Designing an antibody Fv against subtilisin inhibitor-like protein 7

Our target is subtilisin inhibitor-like protein 7 from Streptomyces ambofaciens. The site we are looking at consists mostly of loops, together with part of a strand and a helix.

Here is the target sequence: SLHAPSALVLTVGHGESAATAVPLRAVTLTCAPTASGTHPATVSACAELRGAGGDFDALAADAGVMCTREYAPVVVTVDGVWQGRRLSYERTFANECVKNAGSSSVFTF

And here is the starting Fv: VH: QVQLVQSGAEVKKPGASVKVSCKAFGYTFTSYSIHWVRQAPGQGLEWVGWIEPKSGDTRYAQKFQGRVTMTRDTSISTAYMELSRLRSDDTAVYYCAREDKWSPVFIFDYWGQGTMVTVSS VL: DIQMTQSPSSVSASVGDRVTIACQASQSILIALNWYQQRPGKAPQLLIYKASTLQSGVPSRFSGSGSGTDFTLTINSLQPEDFATYYCQQSYKEPETFGGGTKLEIK

Here is the predicted structure of the unmutated complex.
């Protein structure tokens, strides 16, 4: 049988919003039928997303990391299909350290 | 309701130490940072430093390095600021403030009511 | 350290007036500028962050603008409860620094 597709493109860029950001990196993440793509940790990122029900705002942040307080905003975008539904997501972090602390795997690329 | 409740006013002599407490209510204490900001009578606001409550890590403004120690007790959701070798120009209201580090710009979204520390000979 | 200069240091205005408060940073802070309101005898409260975004619960008569080094806070149609001191604060880098404050007195 066919699996509902889960295939995403994730980007990170410098800037305050996706509309104005200068892109830095892009990765692919496919979670069905198996984890694959160019994301550095496809298996753990897919597992994290499944555990959060595909809600990028519900990922497991690491509040214990003491990041620099320098304002160097980065914006993460996610576009594609999750379990057969189209999605588009954007979130801005004050700096890259905070971005990487915002999830266990998904935002670290 | 997020609330920060601070300890009461203190009167100290020069050379003494003071320890101010800041108890957090209405949110997960270890998920947000606590900053300390002071305000001398009739003056503006001056940043003292901050603590990350989960790890206990701290950073202090250069002016206070060596005289300030910030700690916390996560079991009672309370942050502390201790200032030693007090002098008369340390007379101020000391505020704790919660930082929302998850905001796209760092902000102090909730403040304690302030603790007056008076240093007089 | 980034110096924040506010002007004017005080202003007297009537209910219904439009008041503008300026804040200047000693170097570019992009849009990392926050505004706080401090009523007499009270702790500061966040009013505006990211130069122009109103905090939840803040009346729409407040607005912020600017980027880089020059920022303004504007109060349209001044109300009696707006009697307070206003501080700008840069959140661009440590150490956090505040402007000297602008005391708003209602005539």
């Amino acid at each position: 049988s066919l699996h509902a597709p889960s295939a995403l493109v994730l980007t990170v860029g410098h800037g305050e919003s996706a509309a104005t950001a200068v892109p830095l990196r892009a990765v692919t993440l496919t979670c069905a039928p198996t984890a694959s793509g160019t994301h550095p940790a496809t298996v753990s990122a897919c597992a994290e997303l499944r555990g959060a029900g595909g809600d990028f705002d519900a990922l497991a942040a690491d509040a214990g990391v003491m990041c620099t307080r320098e304002y160097a905003p980065v914006v993460v975008t996610v576009d594609g299909v999750w379990q057969g539904r189209r999605l588009s997501y954007e979130r801005t972090f004050a700096n890259e350290c905070v971005k990487n602390a915002g999830s266990s795997s998904v935002f670290t690329f | 309701q997020v609330q920060l409740v601070q300890s009461g006013a203190e009167v100290k002599k020069p050379g003494a130490s003071v320890k101010v407490s800041c108890k957090a209510f209405g949110y997960t204490f270890t998920s947000y940072s606590i900053h300390w900001v002071r305000q001398a009578p009739g003056q503006g606001l001056e940043w003292v430093g901050w603590i990350e409550p989960k790890s206990g890590d701290t950073r202090y403004a250069q002016k206070f390095q060596g005289r300030v120690t910030m700690t916390r007790d996560t079991s009672i959701s309370t942050a502390y600021m201790e200032l030693s070798r007090l002098r008369s120009d340390d007379t101020a209201v000391y505020y704790c403030a919660r930082e929302d580090k998850w905001s796209p710009v760092f902000i102090f979204d909730y403040w304690g009511q302030g603790t007056m520390v008076t240093v007089s000979s | 350290d980034i110096q924040m200069t506010q002007s004017p240091s005080s202003v007297s205005a009537s209910v219904g007036d439009r008041v503008t408060i300026a804040c200047q940073a000693s170097q570019s802070i992009l849009i990392a500028l926050n505004w706080y309101q401090q009523r007499p005898g009270k702790a500061p409260q966040l009013l505006i962050y990211k130069a122009s975004t109103l905090q939840s619960g803040v009346p729409s008569r407040f607005s912020g603008s600017g980027s880089g080094t020059d920022f303004t806070l504007t109060i349209n149609s001044l109300q009696p409860e707006d009697f307070a001191t206003y501080y700008c604060q840069q959140s661009y880098k440590e150490p956090e620094t505040f402007g000297g404050g602008t005391k708003l007195e209602i005539k």

Every structure and binding effect here is a model prediction, and experiments might show something different. Antibody residues carry HC or LC, for heavy or light chain, and unlabelled residues belong to the target. Numbering runs sequentially along each chain, without an antibody numbering scheme. Each variant is made from, and compared with, the best design so far, which we call the template.

1. We begin with HC D57S, which is expected to leave affinity about the same. In this CDR-H2 position, serine rests against the target's Met66 just as aspartate does. HC Arg59 loses its contact with Met66, while LC Glu94 gains a salt bridge to Arg69. The charge at HC position 57 seems to matter little, and the starting design remains the template.

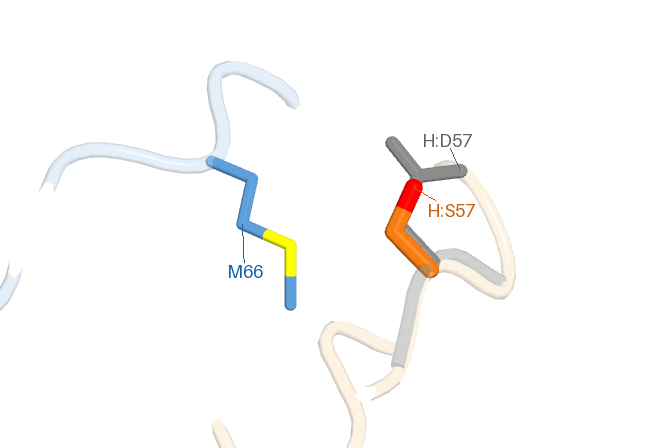
HC D57S beside Met66, with the old side chain in gray, the new one in orange and the target in blue. Only one of the repeated predictions is pictured each time, with dashes for its possible hydrogen bonds; the discussion ignores those that don't recur across predictions.

2. Together, HC T30M, D57W, W102L and F106Y are expected to reduce affinity greatly. In CDR-H3, HC Trp102 lies against Ala61, Ala63, Val98 and Ala101, and leucine no longer reaches Ala63. HC Tyr106 gains a hydrogen bond to Asn95 but gives up Val98, and HC Trp50 comes away from Met66 and Arg69. Poorer nonpolar packing is a plausible cause, though we cannot single out a substitution.

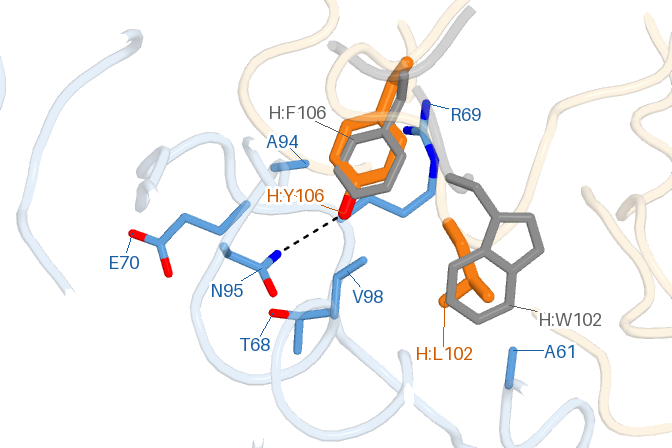
HC W102L and F106Y among target residues including Ala61, Arg69, Asn95 and Val98.

3. With HC D57F, R59F, K101V and W102V, we expect a large reduction in affinity. In the template, the first two positions touch Met66, HC Lys101 hydrogen-bonds to the Ala63 backbone, and HC Trp102 covers the nonpolar patch around Val98. The variant cannot be placed reliably on the target, so we cannot say what replaces those contacts.

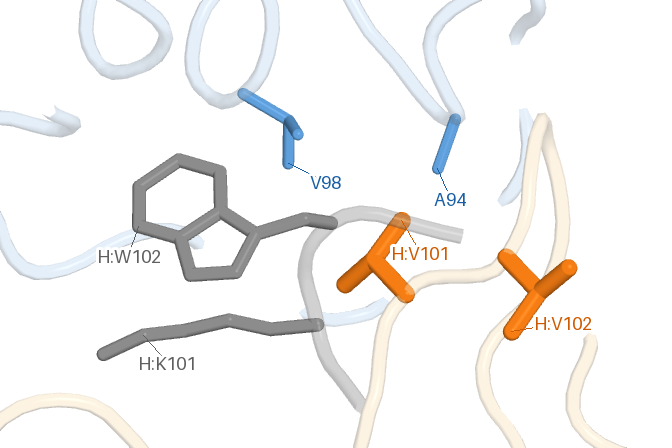
HC W102V and K101V near Ala94 and Val98, with the template overlaid on the variant's pose.

4. The combination of HC S55Y, R59W, K101F and W102L is expected to reduce affinity. HC Tyr55 gains contact with Gly64, but HC Trp59 leaves Met66. HC Phe101 trades its predecessor's hydrogen bond for nonpolar contacts including Val98 and Ala101, while HC Leu102 keeps only Ala61. LC Glu96 also loses its salt bridge to Arg69. The added packing apparently does not repay these losses.

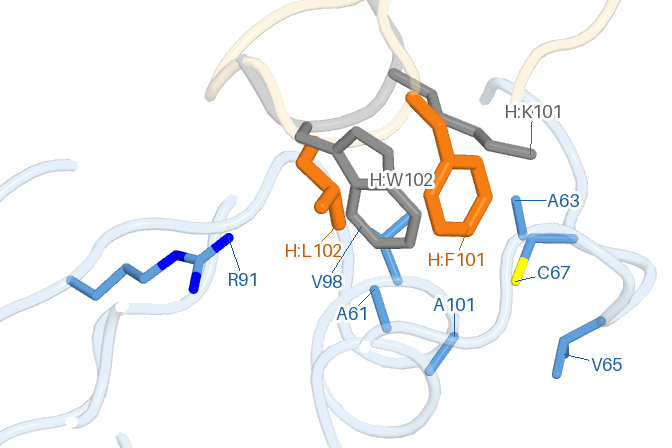
HC K101F and W102L with Ala61, Ala63, Cys67, Val98 and Ala101.

5. Now take HC K54L with LC Y92W, K93Y and E94Q, a set expected to reduce affinity sharply. In the template, HC Lys54 touches Gly64, LC Glu94 touches Arg69, and LC Tyr92 holds Tyr71 through packing and a hydrogen bond between backbones. The variant's binding position is too uncertain for contacts to explain the loss.

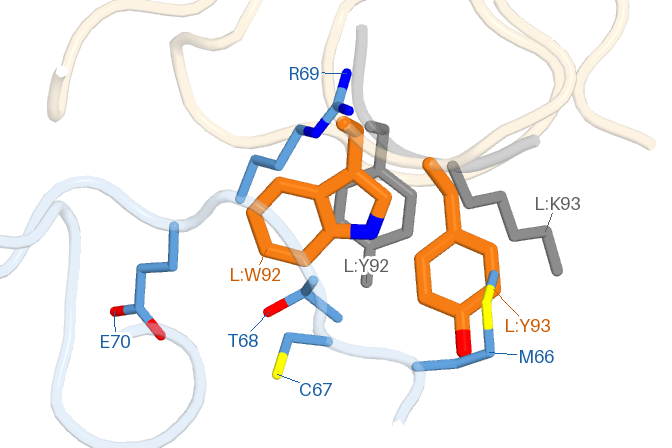
LC Y92W and K93Y beside Met66 through Glu70, with the template overlaid on the variant's pose.

6. On its own, HC K101F is expected to reduce affinity, although with some doubt. The ring meets Cys67, Arg69, Val98 and Ala101, but cannot donate lysine's hydrogen bond to Ala63. As in variant 4, Arg69 loses HC His35 and its salt bridge with LC Glu96. Those losses may outweigh gains elsewhere, including a hydrogen bond from HC Ser33 to Arg69.

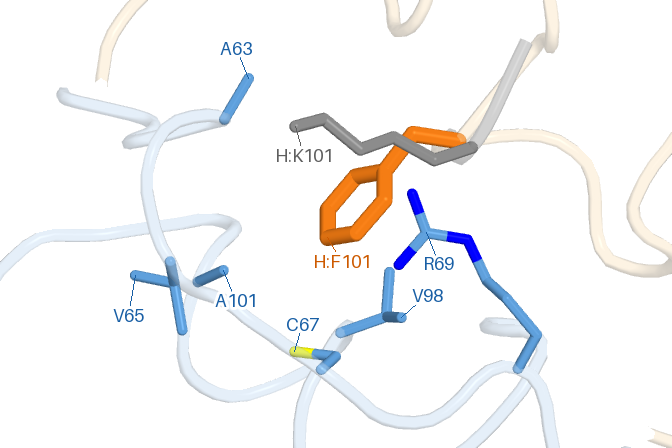
HC K101F with Ala63, Val65, Cys67, Arg69, Val98 and Ala101.

7. A large drop in affinity is expected from LC A32E alone. This small CDR-L1 alanine sits directly against Tyr71, and with glutamate there, no dependable binding arrangement emerges. A reasonable inference is that the space beside the aromatic ring cannot take a longer, charged side chain.

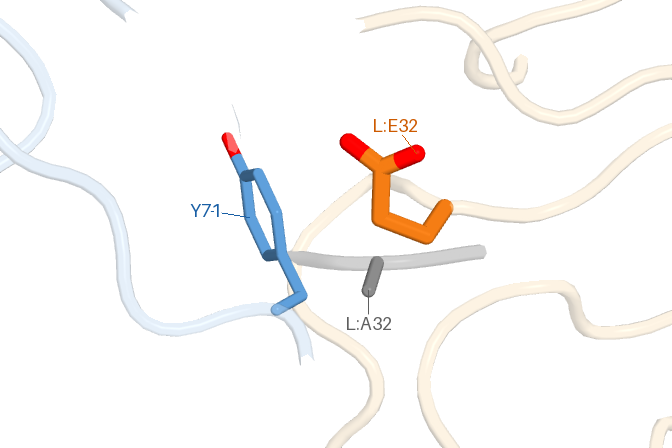
LC A32E beside Tyr71.

8. HC S55M and F106S, joined by LC A32K and E96Y, are expected to reduce affinity severely. They remove the HC Phe106 ring from Arg69, Ala94 and Val98, remove the LC Glu96 charge that pairs with Arg69, and again put a long, charged residue where alanine meets Tyr71. Any of these could contribute, but the new complex is too uncertain to read.

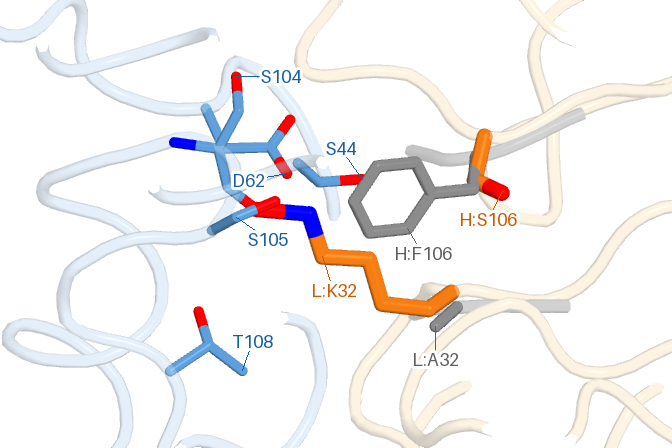
HC F106S and LC A32K with Ser44, Asp62, Ser104, Ser105 and Thr108, the template overlaid on the variant's pose.

9. Little change in affinity is expected from HC S31V and W102Q with LC I31R and Y92F. HC Gln102 keeps only Ala61 of the nonpolar patch but hydrogen-bonds to Arg91. LC Arg31 leaves Tyr71 and forms a salt bridge with Glu16. LC Phe92 preserves the Tyr71 contacts, and HC Val31 still only grazes Ala63. Polar gains may balance lost packing, and the template stays.

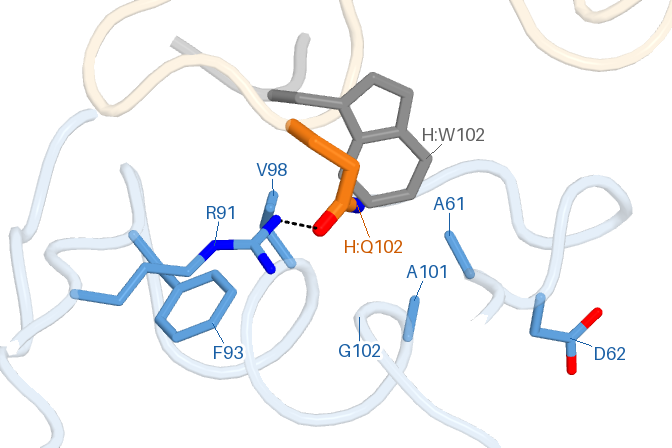
HC W102Q among target residues including Ala61, Arg91, Val98 and Ala101.

10. We expect HC E52N, K54R, E99D and W102G to reduce affinity. HC Asn52 hydrogen-bonds to the backbone of Ala63 and Val65, HC Arg54 adds contact with Ala63, and HC Asp99 preserves the salt bridge to Arg69. But HC Gly102 has no side chain to cover the nonpolar patch, which is a likely cost, though not one tested alone.

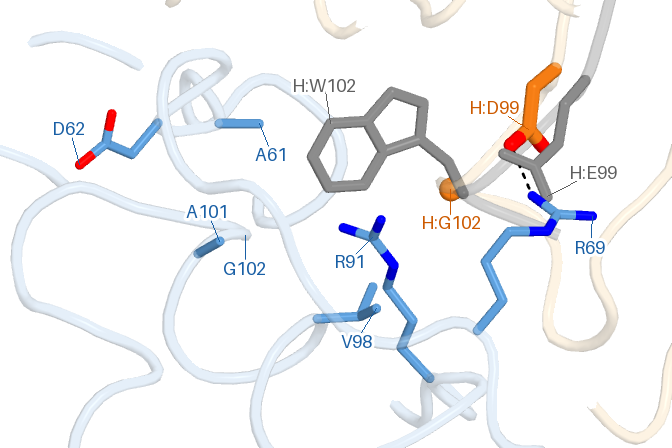
HC W102G and E99D with Ala61, Arg69, Arg91, Val98 and Ala101.

11. The single substitution HC P104G is expected to enhance affinity slightly. Proline rests on Thr92, whereas glycine only brushes that region. The gains come nearby: HC Glu99 lies closer along Arg69, and HC Lys101 reaches Val98 and the Val65 backbone, although CDR-H2 loses contacts with Gly64 and Met66. Perhaps a more flexible CDR-H3 settles better. This variant becomes the template.

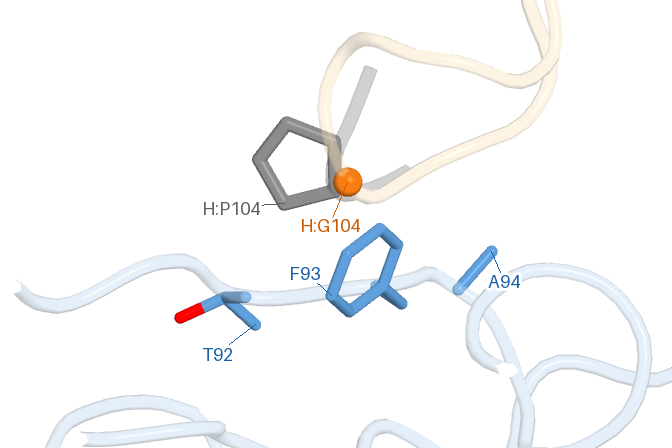
HC P104G beside Thr92, Phe93 and Ala94.

12. LC I31S is expected to enhance affinity. Isoleucine touches Glu16 and Tyr71, but its side chain offers a carboxylate no polar partner. Serine makes hydrogen bonds to Glu16 through both its hydroxyl and its backbone, and neighbouring LC Leu30 picks up Pro73. That better polar match probably explains the gain, and the substitution joins HC P104G in the template.

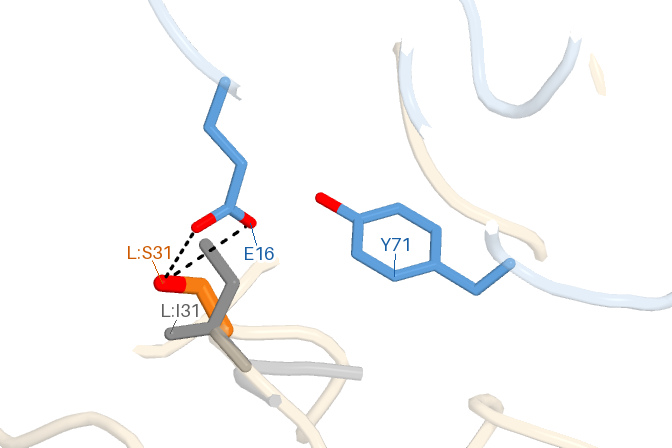
LC I31S with Glu16 and Tyr71.

13. For LC I29M, expected affinity is essentially unchanged. Isoleucine and methionine both only skim Tyr71, so this position seems peripheral. Elsewhere, LC Glu94 gains packing against Arg69 while HC Glu99 loses it, and HC Glu52 leaves Met66. The substitution is not carried forward.

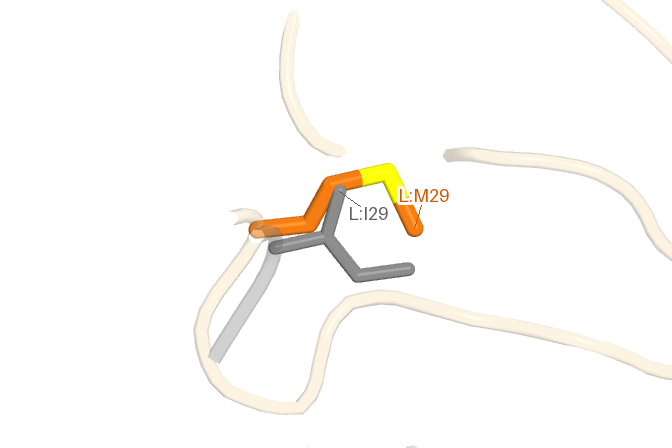
LC I29M, with no target residue near enough to be drawn.

14. Combining HC E99D, K101D and V105T with LC K93Y is expected to reduce affinity. HC Asp99 still pairs with Arg69, HC Thr105 still touches Tyr71, and LC Tyr93 gains Glu70. However, HC Asp101 cannot donate lysine's hydrogen bond to the Val65 backbone, HC Trp102 lifts off the nonpolar patch, and HC Glu52 approaches the like-charged Asp62. Each may contribute, and we keep the template.

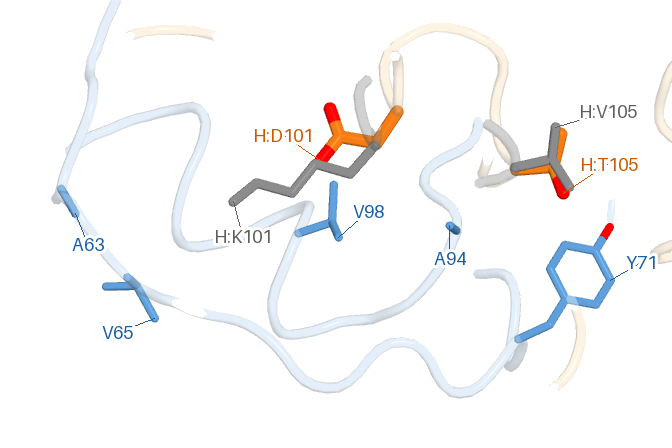
HC K101D and V105T with Ala63, Val65, Tyr71, Ala94 and Val98.

15. A slight enhancement of affinity is expected from HC S33Y and E52N with LC Y92K and E94D. Where serine makes no lasting contact, HC Tyr33 lies against Met66 and Arg69 and hydrogen-bonds to the Cys67 backbone. LC Asp94 forms a salt bridge with Arg69, and HC Asn52 stays on Met66. LC Lys92 still touches Tyr71 but loses the backbone hydrogen bond. The gains seem narrowly to prevail, and all four substitutions enter the template.

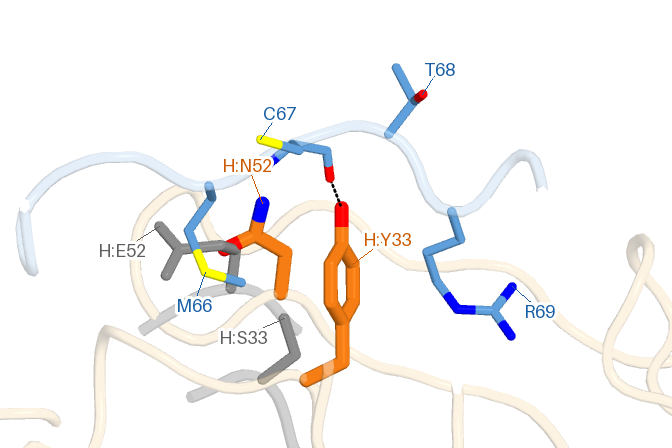
HC S33Y and E52N beside Met66, Cys67, Thr68 and Arg69.

16. HC Y33S and F108D with LC S31I and D94E are expected to reduce affinity. Three of these restore starting residues, removing the tyrosine's contacts, the serine's hydrogen bonds to Glu16 and the aspartate's salt bridge to Arg69. That fits the idea that those contacts help. HC position 108 makes no stable target contact either way, but aspartate there could disturb the antibody itself. The template stands.

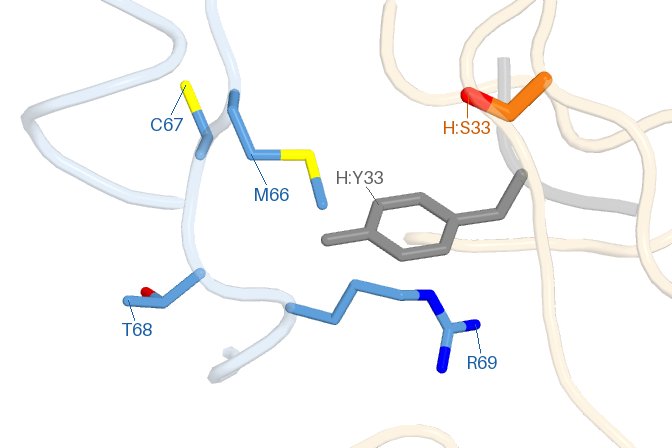
HC Y33S beside Met66, Cys67, Thr68 and Arg69.

The best design overall is variant 15, carrying HC S33Y, E52N and P104G with LC I31S, Y92K and E94D. Its interface is modelled with confidence, and its expected affinity is greatly enhanced over the start.

Here is its sequence: VH: QVQLVQSGAEVKKPGASVKVSCKAFGYTFTSYYIHWVRQAPGQGLEWVGWINPKSGDTRYAQKFQGRVTMTRDTSISTAYMELSRLRSDDTAVYYCAREDKWSGVFIFDYWGQGTMVTVSS VL: DIQMTQSPSSVSASVGDRVTIACQASQSILSALNWYQQRPGKAPQLLIYKASTLQSGVPSRFSGSGSGTDFTLTINSLQPEDFATYYCQQSKKDPETFGGGTKLEIK

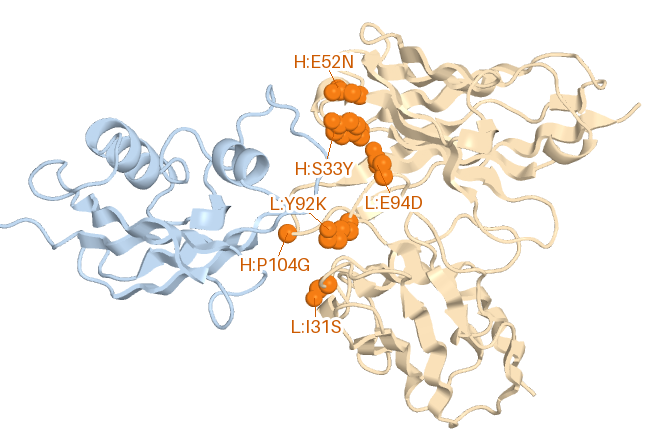
The whole final complex, with the target in pale blue, the antibody in pale orange and side chains that differ from the start as orange spheres.

So what does this target want? The predictions favor surrounding Arg69 with acids, at HC Glu99, LC Asp94 and LC Glu96, and with aromatic rings, at HC Tyr33, HC Trp50 and HC Phe106. They favor nonpolar packing around Tyr71, from LC Leu30, LC Ala32 and HC Val105, and hydrogen-bond donors such as HC Lys101 along the backbone from Ala63 to Cys67. The patch around Val98 suits the broad ring of HC Trp102, although glutamine is tolerated in one combination. The gains we can assign to single substitutions come from a small, polar serine at LC position 31, facing Glu16, and more modestly from glycine at HC position 104.

The predictions argue against a long, charged side chain at LC position 32 and, less firmly, against giving up the lysine at HC position 101. They also disfavor combinations that shrink HC Trp102 to leucine, valine or glycine. Above all, they favor matching each part of the site chemically over simply adding hydrophobic bulk.